The target was YxiS, a protein from Bacillaceae.

Target sequence: MDHRSKEKEIIEKYQQDEKMMILAFAQWCINHDIDPVEVYSIAYPQQEENTLLKEAVASTVSKEESEEIPLSSLFAVFEIYGNEELAFALSEKVKSLK

Starting nanobody, numbered sequentially along the chain: QVQLVESGGGSVQAGGSLRLSCAASGYISSFAVVGWFRQAPGKEREGVAALIIPLLMKYYADSVKGRFTVSLDNAKNTVYLQMNSLKPEDTALYYCAALAEFSLDFRKPEAFDYWGQGTQVTVSA

Modelled complex:
Amino acid sequence: MDHRSKEKEIIEKYQQDEKMMILAFAQWCINHDIDPVEVYSIAYPQQEENTLLKEAVASTVSKEESEEIPLSSLFAVFEIYGNEELAFALSEKVKSLK
Amino acid sequence: QVQLVESGGGSVQAGGSLRLSCAASGYISSFAVVGWFRQAPGKEREGVAALIIPLLMKYYADSVKGRFTVSLDNAKNTVYLQMNSLKPEDTALYYCAALAEFSLDFRKPEAFDYWGQGTQVTVSA
Repeated sequence: MDHRSKEKEIIEKYQQDEKMMILAFAQWCINHDIDPVEVYSIAYPQQEENTLLKEAVASTVSKEESEEIPLSSLFAVFEIYGNEELAFALSEKVKSLK
Repeated sequence: QVQLVESGGGSVQAGGSLRLSCAASGYISSFAVVGWFRQAPGKEREGVAALIIPLLMKYYADSVKGRFTVSLDNAKNTVYLQMNSLKPEDTALYYCAALAEFSLDFRKPEAFDYWGQGTQVTVSA
């Protein structure tokens, strides 16, 4: 199997999966009693309404119903998508809770 | 061309267990979501469980939480639905479905691109 074809396919899939990253972020926040809209607005203060985030939040379940999402996995996804602002905002929020 | 094939259905008494399997003609891990749906006679098809594959995030219908577990075995190219503590209300035709591109509507059957033929699960009192 051609390494270049497989690598390109993987990159294209991650670029298409921004909605999945936002859902994972929102669900992680819900699992830890954090308002995902608040953290997102810190990362992107110039964005007024974010339809994708609203749809993602509506798709979350309560923390009692969710399985654990490892924080390290979430940050790895942020790095793949290049979402440094959201990663930083979440990291600072996590620090403030300790 | 993608094909999904369910197996593992059958008859069991209440309190019993079954494990359903979903195999794909291509790599099952290449999908964004693999979901399990069910349809009882006279009812609409409903979501049972979903596995969001890159992060292995798992979602369950309220009626099956704590009893059903979805999982992926990459070596066998198979997604499983482990069904424990089965109730007569779980009697239905169970379908495996897949999404090539992620959608936030992953609980809705209308969002899914590929469907298996279904496997019957019957739970007697």

All structures and binding effects described here were predicted by computation, and none was measured in an experiment.

The first mutant carried Pro109→Glu in the nanobody's CDR3, where the proline had no consistent contact with the target. It ranked about level with the starting design, which remained the current lead. Glu109 also stayed clear of the target. Elsewhere, the binder's Tyr59 gained a hydrogen bond to target Gln27 and its Glu101 packed against target Gln16, with no evident benefit. Position 109 probably lay too far from the interface for the new charge to matter.

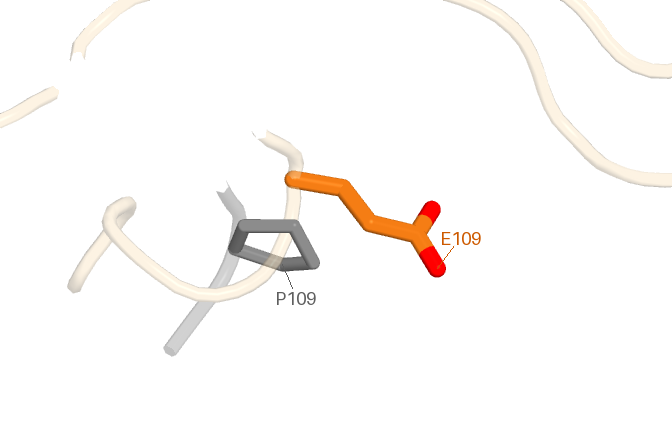
Pro109→Glu, with the old side chain in gray and the new one in orange; target residues, blue in the close-ups, are too distant to be drawn here. Dashes in these pictures mark polar contacts in a single prediction; only those that persist from model to model count as bonds in the text.

Met57→Val changed a CDR2 residue that rested against target Ala24 and Ile69. Predicted binding was much weaker, and the mutation was dropped. The mutant could not be placed on the target with confidence, so it had no reliable contacts to read. Valine is hydrophobic too, but it is short and branches near the backbone, and it probably could not reach the patch that the flexible methionine covered.

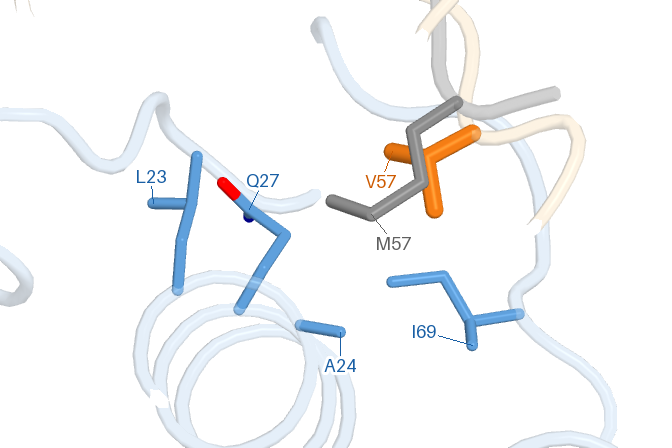
Met57→Val, shown with target Leu23, Ala24, Gln27 and Ile69.

In CDR3, Leu104→Thr replaced a side chain that packed against target Leu23, Glu55 and Ala56. This mutant ranked lower than the current lead and was set aside. Its binding mode was uncertain. Threonine is smaller than leucine and brings a hydroxyl, which likely suited these mostly nonpolar contacts less well.

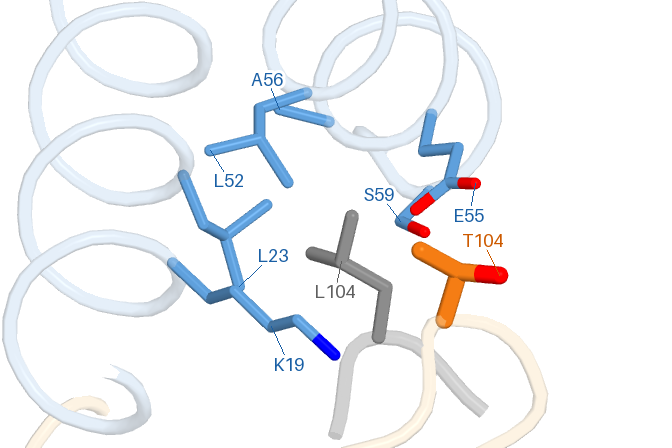
Leu104→Thr, shown with target Lys19, Leu23, Leu52, Glu55, Ala56 and Ser59.

Tyr59→His altered the CDR2 tyrosine that lay against target Val61. Predicted affinity was essentially unchanged, so the tyrosine stayed. His59 kept the Val61 contact, and the binder's Leu55 picked up target Ala24. A smaller aromatic ring was apparently enough to cover the valine.

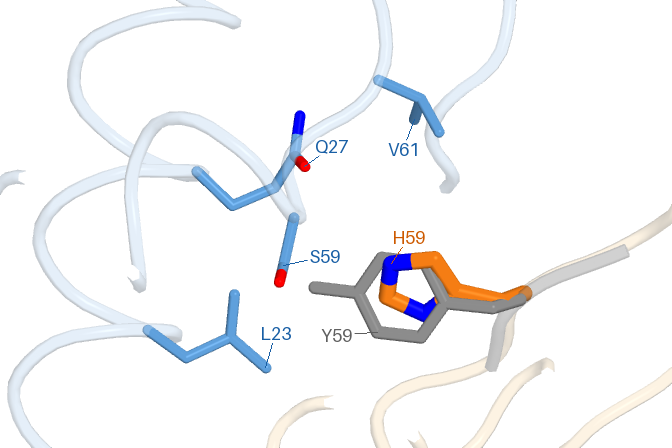
Tyr59→His, shown with target Leu23, Gln27, Ser59 and Val61.

Leu104→Ser returned to the leucine that contacted target Leu23, Glu55 and Ala56. The mutation was predicted to be very harmful and was not kept. No dependable model of the complex emerged. Serine is polar like threonine but offers even less carbon surface, and its larger penalty suggested that this site needed hydrophobic bulk.

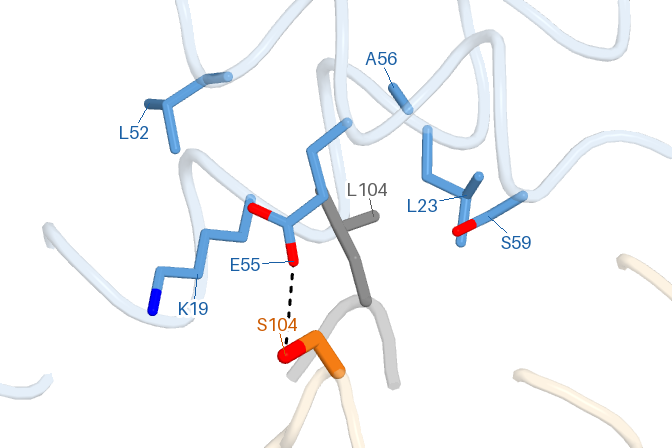
Leu104→Ser, shown with target Lys19, Leu23, Leu52, Glu55, Ala56 and Ser59.

The next mutant, Arg107→Leu, exchanged a CDR3 arginine that donated a hydrogen bond to the backbone of target Ser59. It ranked higher and became the current lead. Leu107 itself made no persistent contact with the target. However, the binder's Phe106 now packed on target Ser59, its Tyr59 formed a hydrogen bond with target Gln27, and its framework Asp62 no longer sat near the like-charged target Glu65. The gain was therefore probably indirect, with the loss of the arginine letting its neighbors settle differently. The Gln27 bond was unlikely to be the whole reason, since it had also appeared with Pro109→Glu.

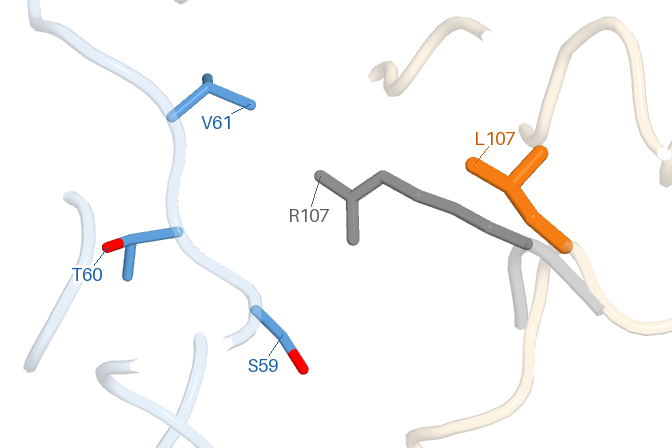
Arg107→Leu, shown with target Ser59, Thr60 and Val61.

Pro54→Val in CDR2 and Glu101→Met in CDR3 were then made together. The proline had packed against target Met20, while the glutamate only grazed target Gln16. Predicted affinity was much higher, and the current lead took on both mutations. Val54 held on to Met20 and also reached target Val77, and Met101 lay along a target helix against Glu12, Lys13 and Gln16. The binder's Leu55 added target Ile69 and Leu74, and its Leu104 added target Lys19, although its Met57 lost a contact with target Leu23.

Valine plausibly extended the hydrophobic packing of CDR2. Methionine could lie on the carbon stems of polar side chains without bringing a negative charge near target Glu12. Neither mutation was tested alone, so their shares of the gain remained unknown.

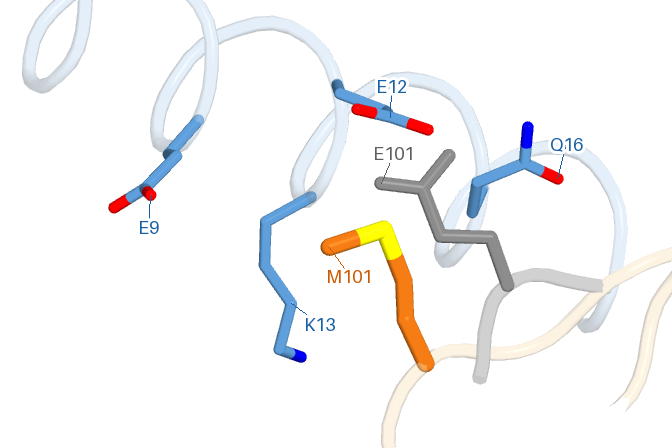
Glu101→Met, shown with target Glu9, Glu12, Lys13 and Gln16.

Phe106→Val shortened the CDR3 residue that packed against target Leu23 and Ser59. The mutant ranked far below the current lead, and Phe106 was retained. Its position on the target was poorly defined. A valine probably could not span the distance between those residues as the broad phenyl ring had.

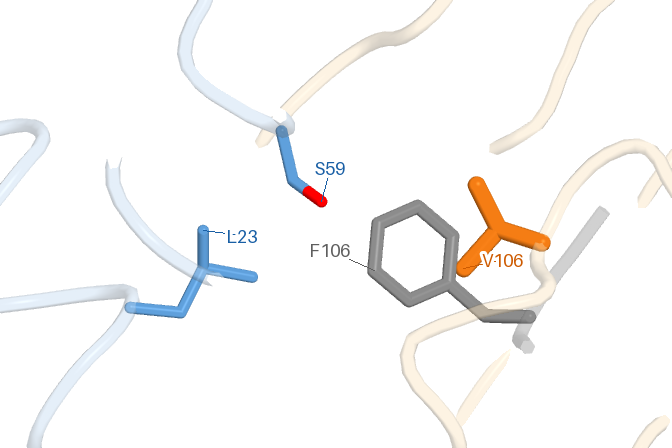
Phe106→Val, shown with target Leu23 and Ser59.

Leu104→Ile swapped one isomer for another at a position that by now touched target Lys19, Leu23, Glu55 and Ala56. Predicted binding was stronger, and this mutant became the current lead. Ile104 packed against target Glu55 and Ser59, giving up the leucine's other partners, so the contacts alone did not explain the gain. Isoleucine may have fitted the space or steadied the loop better while keeping the same nonpolar bulk. Branching near the backbone was not enough by itself, as threonine shares that feature.

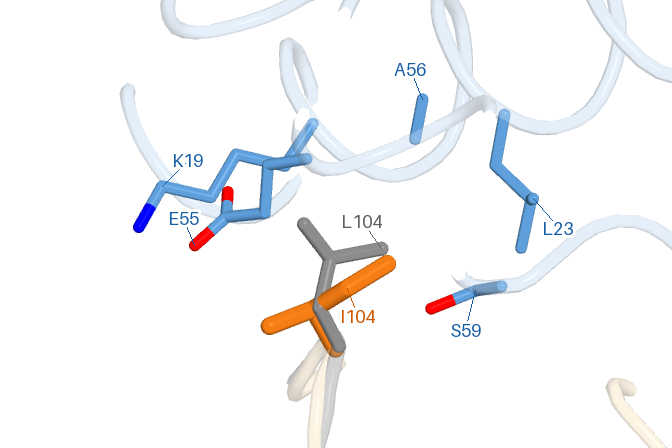
Leu104→Ile, shown with target Lys19, Leu23, Glu55, Ala56 and Ser59.

Phe102→Thr replaced the CDR3 ring that sat against Gln16, Lys19, Met20 and Leu23 of the target. Predicted affinity was far lower, and the mutation was discarded. The mutant had no trustworthy bound arrangement. The phenylalanine had covered successive turns of a helix, and a small polar side chain likely left much of that surface bare.

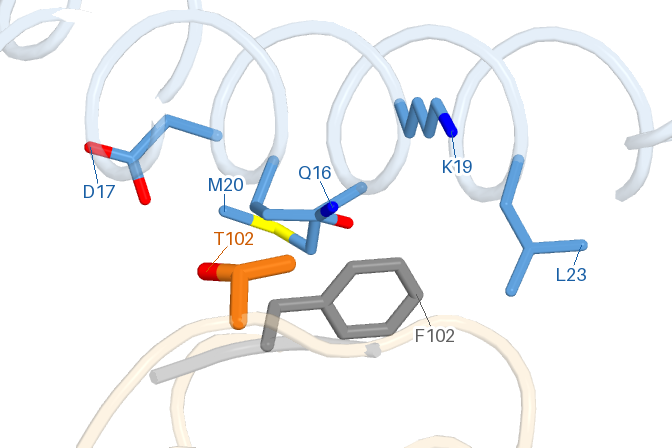
Phe102→Thr, overlaid on the earlier design's pose and shown with target Gln16, Asp17, Lys19, Met20 and Leu23.

Ile104→Phe put an aromatic ring where the isoleucine met target Glu55 and Ser59. It ranked much worse, so isoleucine stayed. Phe104 did find partners, packing on target Lys19, Leu52, Glu55 and Ala56, and the binder's Met57 regained target Leu23. But the binder's Leu55 lost target Ile69, and its Met101 lost target Lys13. The ring may have been too bulky, shifting the nanobody at a cost to other parts of the interface. Together with the earlier mutants, this pointed to a medium-sized aliphatic residue at 104.

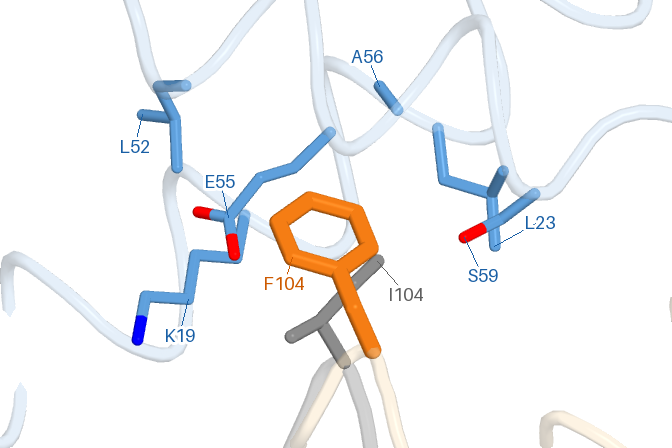
Ile104→Phe, shown with target Lys19, Leu23, Leu52, Glu55, Ala56 and Ser59.

Another mutant combined Met57→Ser with Ile104→His. The methionine had contacted target Ala24 and Ile69, and the isoleucine target Glu55 and Ser59. The pair was predicted to be strongly harmful, and neither mutation was adopted. The complex could not be modelled with any certainty. Both changes put polar groups in place of hydrophobic ones, and either could have been responsible, given how a short residue at 57 and a ring at 104 had fared before.

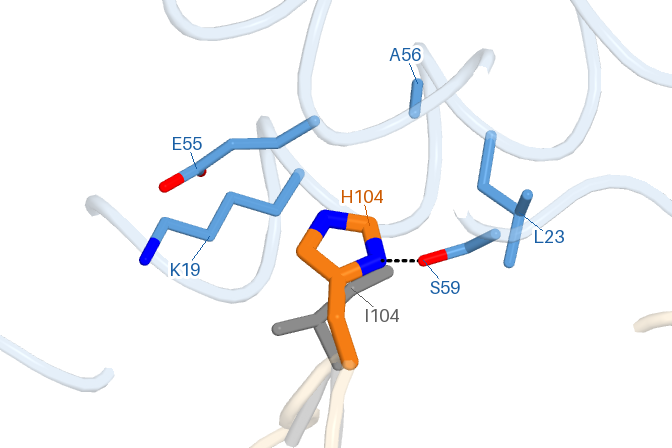
Ile104→His, shown with target Lys19, Leu23, Glu55, Ala56 and Ser59.

Phe102→Met and Phe106→Ile made both CDR3 phenylalanines non-aromatic. Phe102 had covered target Gln16, Lys19, Met20 and Leu23, and Phe106 had covered target Leu23 and Ser59. Predicted binding was far weaker, leaving the current lead unchanged. The way this mutant sat on the target was unresolved. Since both replacements were hydrophobic, the size or flat shape of at least one ring seemed to matter, though the result could not say which.

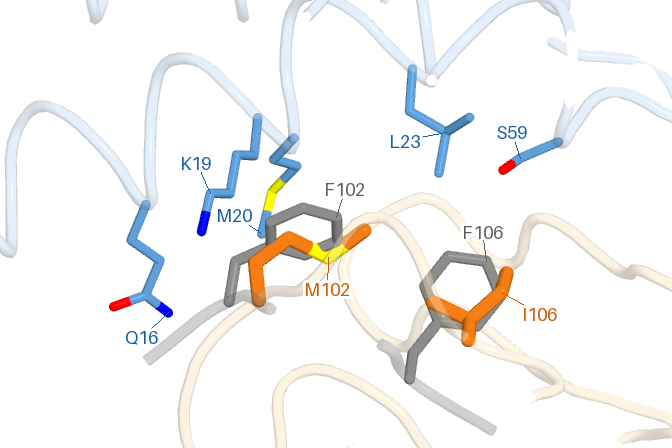
Phe102→Met and Phe106→Ile, shown with target Gln16, Lys19, Met20, Leu23 and Ser59.

Ile52→Thr in CDR2 was paired with Phe102→Trp. The isoleucine only brushed target Met20 and Leu23, whereas the phenylalanine packed on both of them and on target Gln16 and Lys19. This mutant ranked much lower and was not carried forward. No reliable binding mode was found. Tryptophan may have been too large for the site, or threonine may have disturbed the nonpolar surroundings of position 52; the two effects could not be separated.

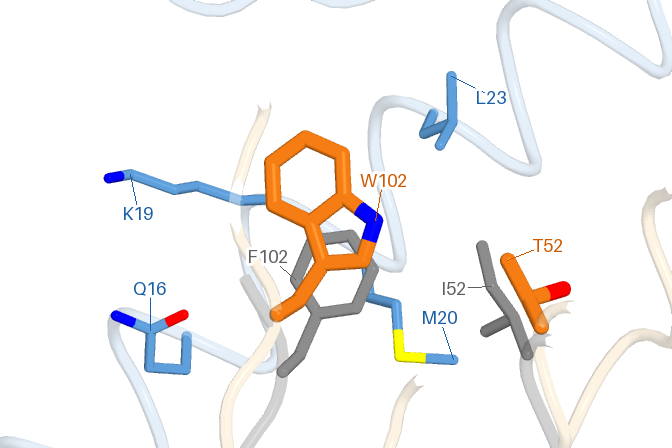
Phe102→Trp and Ile52→Thr, shown with target Gln16, Lys19, Met20 and Leu23.

Tyr59→Thr changed a binder residue that by this stage packed against target Leu23, Thr60 and Val61 and formed a hydrogen bond with target Gln27. The result was a far lower predicted affinity, and the tyrosine was kept. The mutant's placement was too uncertain to assign contacts. Threonine has a hydroxyl but probably lacked the reach to use it. Histidine had been tolerated here in the starting design, which suggested that a ring mattered more than the hydroxyl.

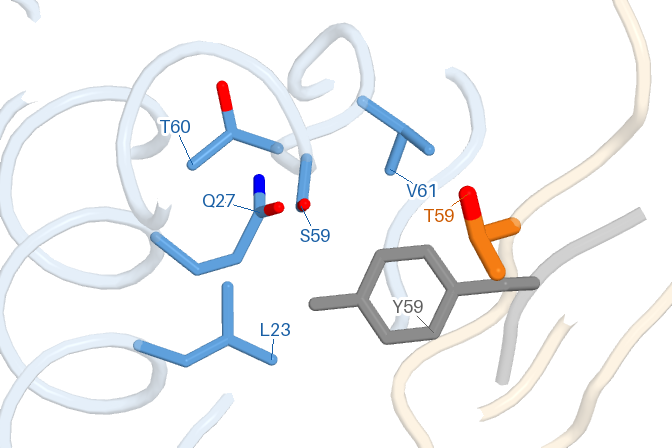
Tyr59→Thr, shown with target Leu23, Gln27, Ser59, Thr60 and Val61.

Met101→Glu and Ile104→Phe were introduced together, replacing residues that touched target Glu12, Lys13 and Gln16, and target Glu55 and Ser59, respectively. The mutant ranked far worse than the current lead and was dropped. Glu101 had no lasting contact with the target, while Phe104 packed on target Lys19, Glu55 and Ala56. The binder's Ala32 and Ile52 gained packing on target Met20, and its Met57 on target Leu23. However, its Leu55 lost target Ile69 and Leu74, and its Phe102 lost target Gln16. Ile104→Phe had carried a large penalty alone, so the cost of restoring the glutamate could not be judged.

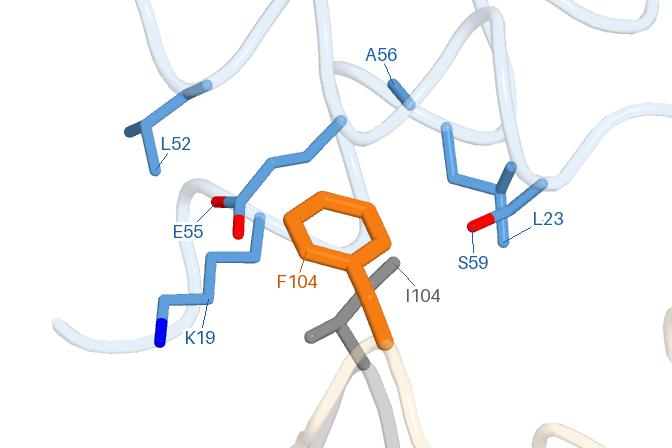
Ile104→Phe, shown with target Lys19, Leu23, Leu52, Glu55, Ala56 and Ser59.

The best design overall carried Pro54→Val, Glu101→Met, Leu104→Ile and Arg107→Leu. It ranked far higher than the starting nanobody, and its interface was predicted with confidence.

Final sequence: QVQLVESGGGSVQAGGSLRLSCAASGYISSFAVVGWFRQAPGKEREGVAALIIVLLMKYYADSVKGRFTVSLDNAKNTVYLQMNSLKPEDTALYYCAALAMFSIDFLKPEAFDYWGQGTQVTVSA

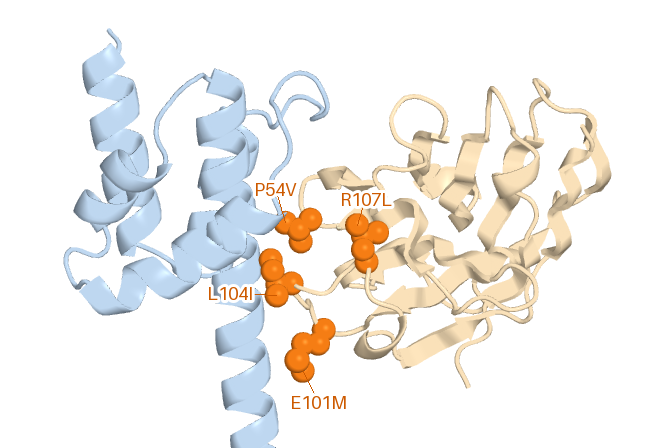
The whole final complex, with the target in pale blue, the binder in pale orange and the side chains that differ from the start as orange spheres.

For this target, the predictions favored close, largely hydrophobic packing by CDR2 and CDR3. In CDR3, they favored phenylalanine at 102 over the target helix from Gln16 to Leu23, and phenylalanine at 106 against target Leu23 and Ser59. Position 104 did best with a medium aliphatic side chain, isoleucine ahead of leucine, beside target Glu55 and Ser59. Leucine was preferred to arginine at 107, even without a direct contact. Met101, along target Glu12, Lys13 and Gln16, and Val54, on target Met20 and Val77, were favored as a pair.

In CDR2, the predictions favored the long Met57 against target Ala24 and Ile69, and an aromatic ring at 59 against target Val61, where tyrosine could also bond to target Gln27. The binder's Leu55 packed on target Ile69, Ser73, Leu74 and Val77, and its Lys58 and Lys65 formed salt bridges with target Glu67 and Glu65, respectively, but these positions were never varied. The changes to avoid, according to the predictions, were short side chains at 57, 59, 102 or 106, and either a small polar residue or a bulky ring at 104.